Side-chain replacements in a nanobody against a cyanobacterial CheY-subfamily response regulator

The nanobody covers a largely nonpolar helix face and neighbouring loops on its target, a CheY-subfamily two-component response regulator from Cyanophyceae. All structures and binding effects described here, however plausible, are predictions and not measurements.

Target sequence: MSHKQILIVDDDDTVRATVEFSLEVTTNWKILTACSGKEGLSLAQSKSPDLIILDVMMPVLDGIEVLQQLRTNISTQKIPVIFLTAKTLTQEQQKLKNLGVQGIISKPFDAINLEKQICLLLDW

Starting nanobody: EVQLVESGGGLVQPGRSLTLSCAASGFSVSDYGVGWYRQAPGKQRELVAAILLELSNAADSVKGRFTISRDNAKNSIYLQMNSLRPEDTALYYCAALDTSILRFYWGQGTQVTVSS

Predicted starting complex, target first:
């Protein structure tokens, strides 16, 4: 199994803790966490993760704005992104998919099967 | 009501060992994800070690030194901390994750201080 580095960007402490808990136990992946969009951008540039799990609704710099900045920076523009979002209308999810992400995971998510869901979305 | 009560913290010299205990009530430790987190002053809370189903792991910073275990009969979770270092100084929290509703429960924390 290849070693992956995953960055989770979410201002909700419980969500970050759950993602970290699930993936640390079920994988040999290295989990990085960011509590804001700004911290997420900084870690994406400095650590070059293999995947960014990105919350959509965050204060100050939201997930859509973070994605836009990731795509304009040559060092991060190719990093796969999966949005993490509360269940909303199908139209809202389609708008997110149209932004060029590798997938969407709805909150609340399945902590036991999170690794499997990520691997399915990324063909890992 | 889910409750987690930590004990076993204290002041220890570098290189020594310490065992933290967490008594759980209101759920079975075999049914939840269970783990230990720590928070040093001015830092974010970080995962130290966890058990989910039959799998367990520890964070890279403590791997080989800390071991998590659980005792289903006593409904308790333990953290064996060996070769303690000053950077291990933190408030240690027992945590339980109800994976069916994605909810964390936290204990009050027990202080571990590693200094000469």

Numbering is sequential along each chain and follows no antibody scheme. Each design modifies the parent, the best nanobody so far.

The first design puts histidine in place of Asn57 in CDR2 and threonine in place of Phe104 in CDR3. Asn57 hydrogen-bonds to the target's Glu24 backbone, and Phe104 lies against target Ala17, Thr18 and Phe21. The pair is predicted to impair binding and is dropped. No reliable model of the complex emerges to explain why.

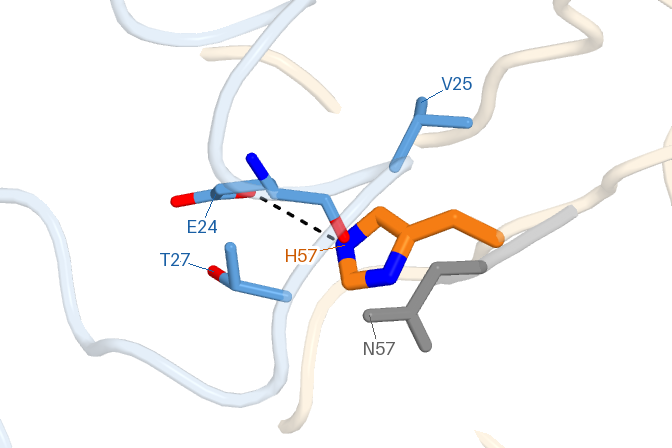
Histidine (orange) in place of Asn57 (gray), with target Glu24, Val25 and Thr27 (blue). Throughout, dashed lines are the polar contacts of just the one model drawn; the text goes by what most predictions agree on, which may be fewer bonds.

Glycine in place of Leu53 removes a CDR2 side chain that only grazes target Ile112. This is predicted to improve binding, and the design becomes the parent. Gly53 makes no lasting contact, but binder Leu52 gains target Ser22 and binder Asn57 gains target Val25, while framework Leu47 leaves target Glu20. Glycine may let the loop settle against the helix.

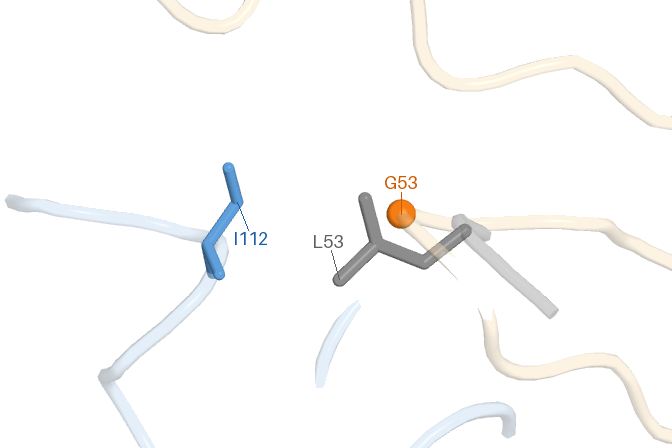
Glycine in place of Leu53, with target Ile112.

Next come phenylalanine in place of Val34 in CDR1 and methionine in place of Ile51 in CDR2, where both original residues merely brush target Phe21. Predicted binding is impaired, so the parent stands. Both new side chains remain marginal, and framework Tyr37 and Leu47 lose their packing against that ring, perhaps because added bulk shifts the binding face.

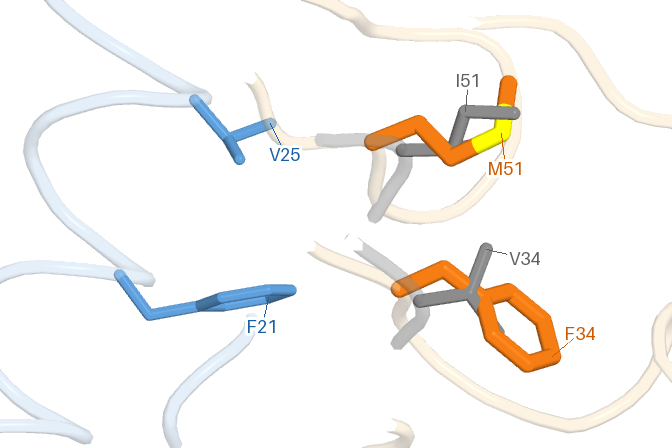
Phenylalanine in place of Val34 and methionine in place of Ile51, with target Phe21 and Val25.

Methionine in place of Ile51 is then paired with valine in place of Leu52, which contacts target Phe21, Ser22, Val25 and Ile112. The combination is predicted to impair binding and is discarded. The shorter valine misses Ser22, and binder Tyr37 and Leu47 again lose Phe21. New framework hydrogen bonds to target Ala17 and Glu39 apparently do not compensate.

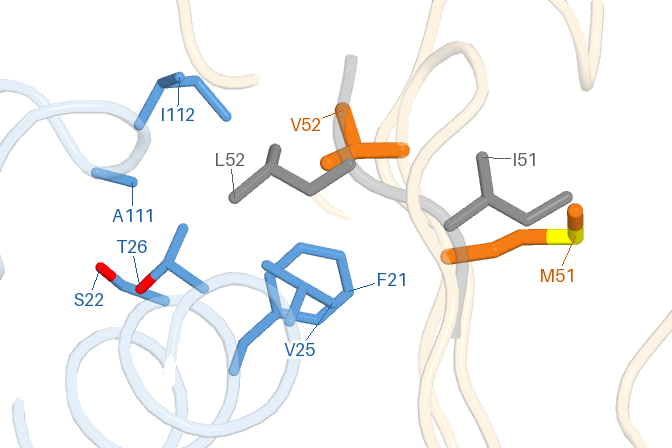
Methionine in place of Ile51 and valine in place of Leu52, with target Phe21, Ser22, Val25 and Ile112.

Another design has tyrosine in place of Leu55, which touches target Thr26 from CDR2, and asparagine in place of Leu102, which touches target Pro108 and Phe109 from CDR3. Predicted binding improves, and both are carried forward. Tyr55 keeps the Thr26 contact and hydrogen-bonds to target Lys116, while Asn102 meets target Thr18 and bonds to the Phe109 backbone. Polar groups probably suit these edges of the site, though neither replacement can be credited alone.

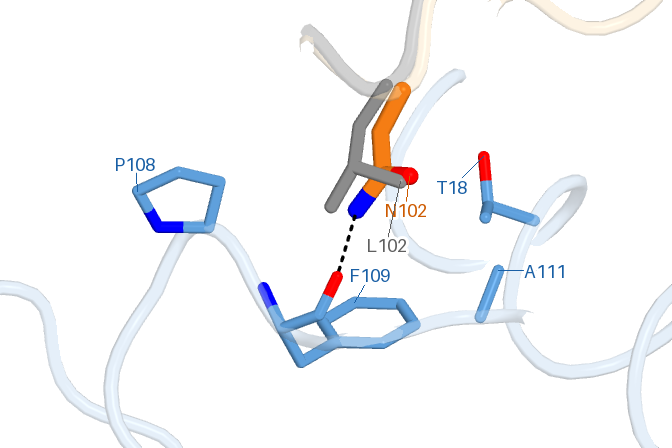
Asparagine in place of Leu102, with target Thr18, Pro108 and Phe109.

Isoleucine in place of Gly33 adds a branched side chain where CDR1 scarcely reaches target Phe21. It is predicted to impair binding greatly, and glycine stays. Ile33 contacts target Phe21 and Val25, but binder Leu52 loses Phe21 and Ser22, and binder Tyr55 loses target Thr26. The isoleucine seems to crowd CDR2 out of position.

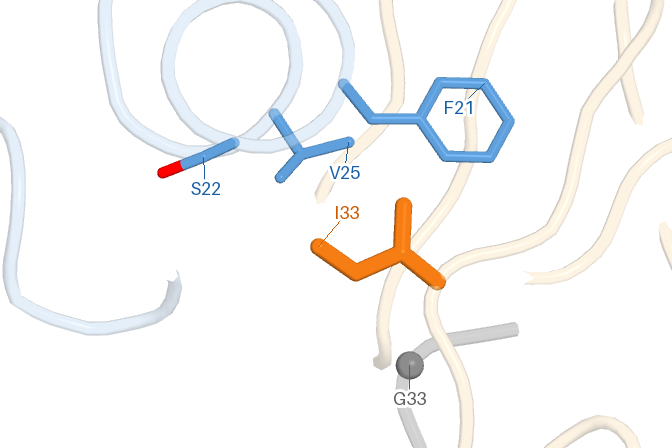
Isoleucine in place of Gly33, with target Phe21, Ser22 and Val25.

Leucine in place of the peripheral Val34 accompanies tryptophan in place of Asn102, the partner of target Thr18 and Phe109. Together they are predicted to impair binding and are not kept. Trp102 retains the backbone bond and spreads onto target Val15, Lys107 and Pro108, yet binder Tyr37 loses target Phe21 and binder Leu97 loses Thr18. The large ring may gain its contacts at the centre's expense.

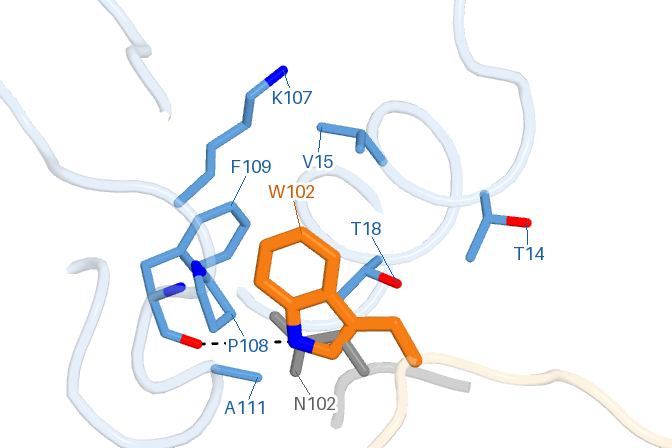
Tryptophan in place of Asn102, with target Val15, Thr18, Lys107, Pro108 and Phe109.

Glutamate goes in place of both Val34 and Leu97, the latter a CDR3 residue resting on target Thr18 and Phe21. With predicted binding impaired, the parent remains. Glu97 keeps only Thr18, and binder Tyr37 also loses Phe21. A carboxylate is costly to bury beside an aromatic face, which may contribute.

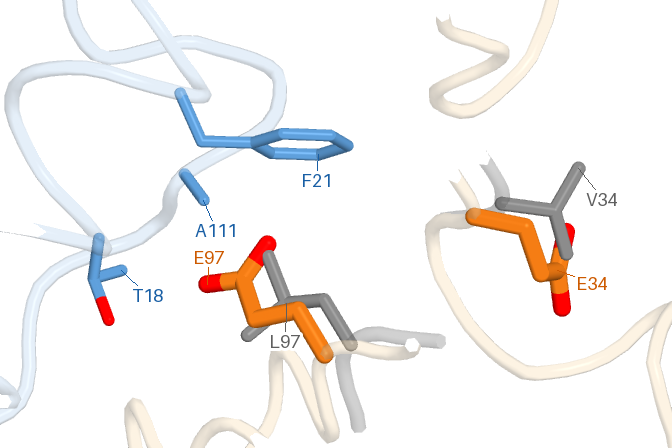
Glutamate in place of both Val34 and Leu97, with target Thr18 and Phe21.

Leucine in place of Val34 is combined with asparagine in place of Ser56, a CDR2 residue that skims target Val25. Predicted binding is essentially unchanged, and neither is adopted. Neither new residue engages the target appreciably, while binder Asn57 trades its backbone bonds with target Glu24 and Thr27 for one with Val25, possibly an even exchange.

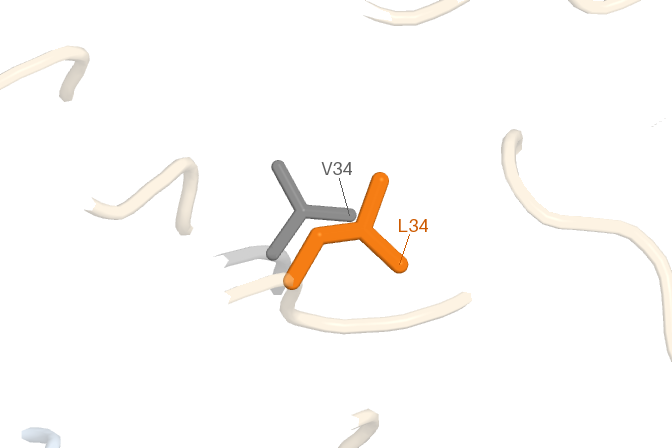
Leucine in place of Val34, with no target residue near enough to show.

Tyr55 contacts target Thr26 and Lys116, and binder Leu97 contacts target Thr18 and Phe21. Histidine in place of Tyr55, with tryptophan in place of Leu97, is predicted to impair binding severely and is rejected. The complex cannot be modelled with confidence, so overcrowding by tryptophan is only a conjecture.

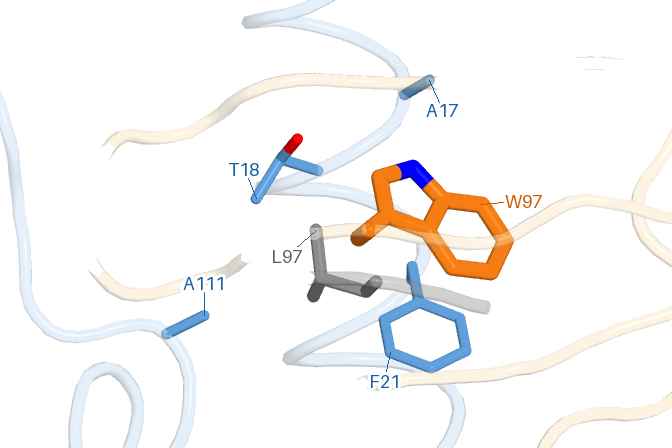
Tryptophan in place of Leu97, with target Ala17, Thr18 and Phe21.

Threonine in place of Ser56, near target Val25, joins tryptophan in place of Asn102, which bonds to target Phe109. The pair is predicted to impair binding and is set aside. Trp102 again covers a broad patch, now without the backbone bond. Both designs containing it fall behind, suggesting that a compact polar residue fits better.

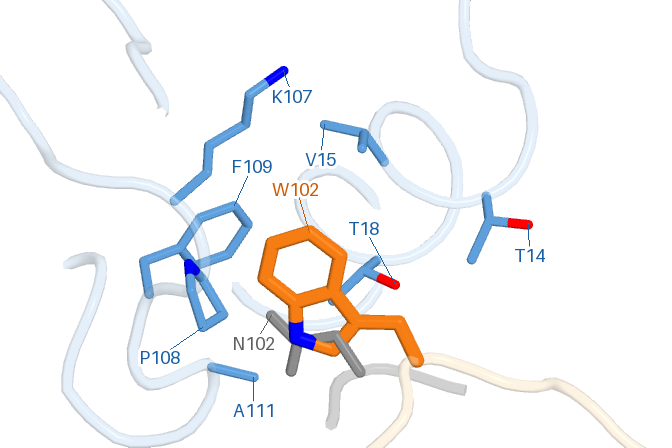
Tryptophan in place of Asn102, with target Val15, Thr18, Lys107, Pro108 and Phe109.

Threonine in place of Ser56 also appears with lysine in place of Phe104, whose ring covers target Ala17, Thr18 and Phe21. Predicted binding is sharply impaired, leaving the parent unchanged. Lys104 touches only Phe21, and a flexible, charged chain probably substitutes poorly for a flat ring.

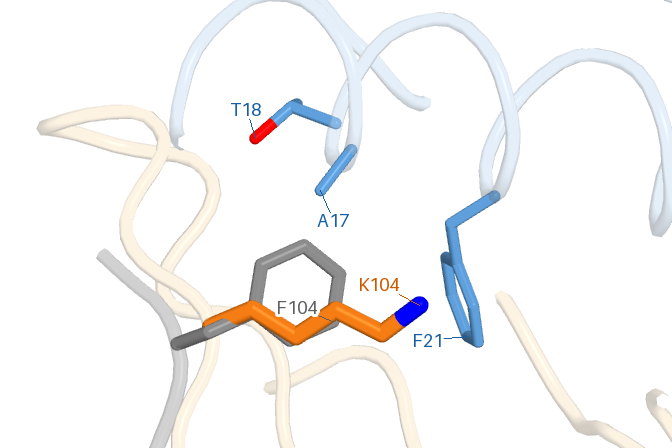
Lysine in place of Phe104, with target Ala17, Thr18 and Phe21.

Glutamine in place of Phe104 alters that same contact on its own. It is predicted to impair binding and is dropped. Gln104 hydrogen-bonds to the target's Ala17 backbone but gives up Thr18 and Phe21, so the bond appears to be worth less than aromatic packing.

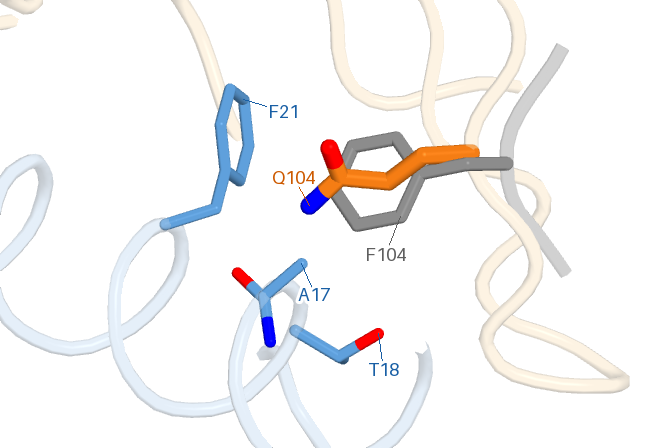
Glutamine in place of Phe104, with target Ala17, Thr18 and Phe21.

Tryptophan in place of Phe104, over the same helical patch, is tried with threonine in place of Ser56. This design is predicted to improve binding and becomes the parent. Trp104 preserves the packing on target Ala17, Thr18 and Phe21 and adds a hydrogen bond to Thr18, while binder Ala50 gains target Val25. Thr56 has no stable contact, making the indole the likelier contributor, although it is not tested alone.

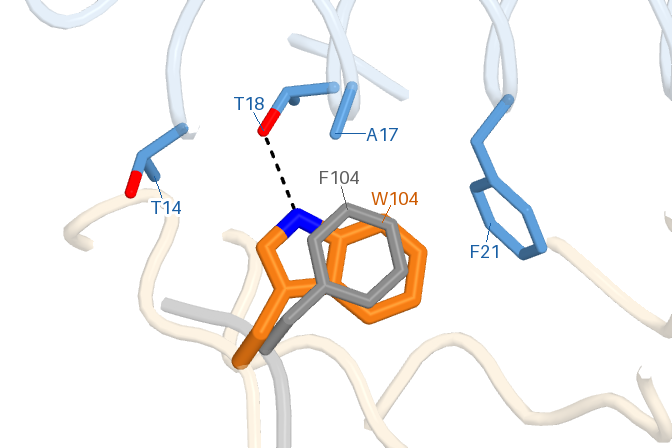
Tryptophan in place of Phe104, with target Ala17, Thr18 and Phe21.

Valine in place of Asn57, which bonds to target Glu24, comes with asparagine in place of Leu97, which lies on target Thr18 and Phe21. They are predicted to impair binding greatly and are discarded. Val57 still touches target Val25 but loses the bond, and Asn97 bonds to Thr18 but leaves Phe21. Either loss could matter.

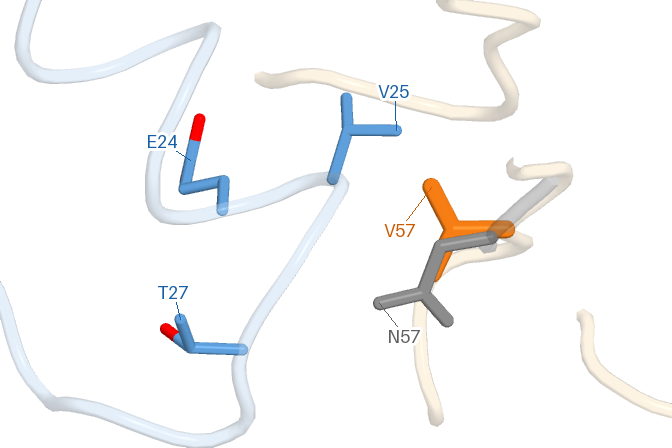
Valine in place of Asn57, with target Glu24, Val25 and Thr27.

Leucine in place of Val34, at the fringe of target Phe21, is then tested alone. It is predicted to leave binding about the same, so valine stays. Leu34 remains marginal, and although binder Tyr37 loses Phe21, that contact alone appears dispensable.

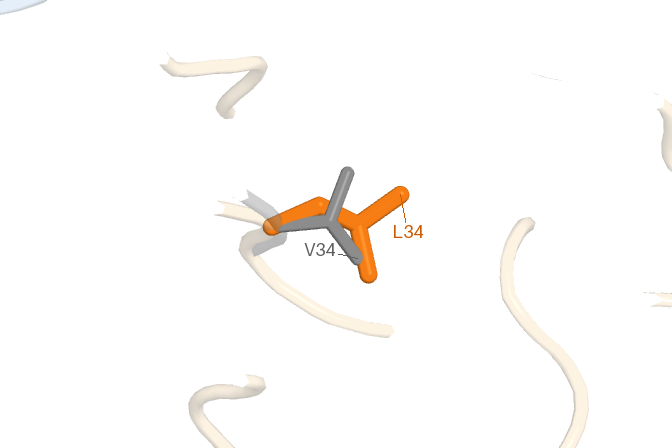
Leucine in place of Val34, with no target residue near enough to show.

Glycine in place of Leu97, the partner of target Thr18 and Phe21, is paired with valine in place of Thr99, which grazes target Ala111 and Ile112 from CDR3. Predicted binding is heavily impaired, and the parent is retained. Val99 now packs against both its neighbours, but Gly97 holds no contact, probably leaving a gap over the helix.

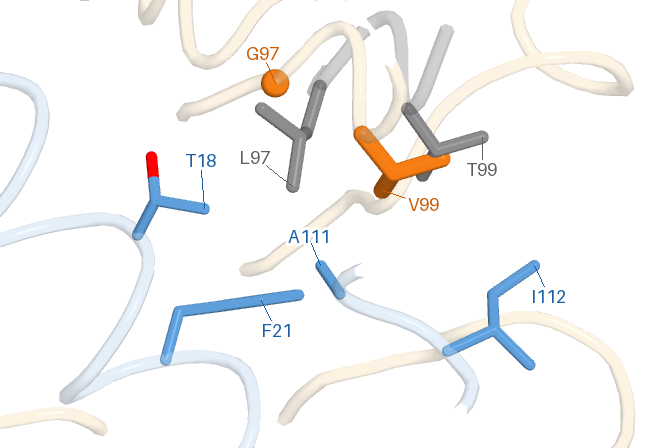
Glycine in place of Leu97 and valine in place of Thr99, with target Thr18, Phe21, Ala111 and Ile112.

The best design carries Gly53, Tyr55, Thr56, Asn102 and Trp104. Its interface is modelled confidently, and it is predicted to bind far better than the starting nanobody.

Final nanobody: EVQLVESGGGLVQPGRSLTLSCAASGFSVSDYGVGWYRQAPGKQRELVAAILGEYTNAADSVKGRFTISRDNAKNSIYLQMNSLRPEDTALYYCAALDTSINRWYWGQGTQVTVSS

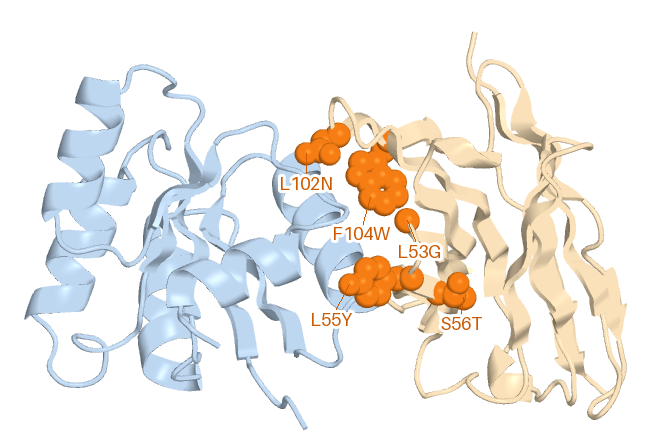
The final complex, with the target pale blue, the binder pale orange and the replaced side chains as orange spheres.

The predictions favor a binder that surrounds target Phe21 with nonpolar and aromatic side chains, here Tyr37, Leu47, Ala50, Leu52, Leu97 and Trp104. Position 104 does best with an aromatic ring, and every design replacing Leu97 falls behind. Around this core, they favor hydrogen bonds to the target backbone from binder Asn57 and Asn102, glycine at 53, and tyrosine at 55 against target Thr26, although its bond to Lys116 is absent from the final model. They disfavor bulk at binder position 33 and flexible polar chains at 104 and, on evidence from paired replacements only, methionine at 51 and tryptophan at 102.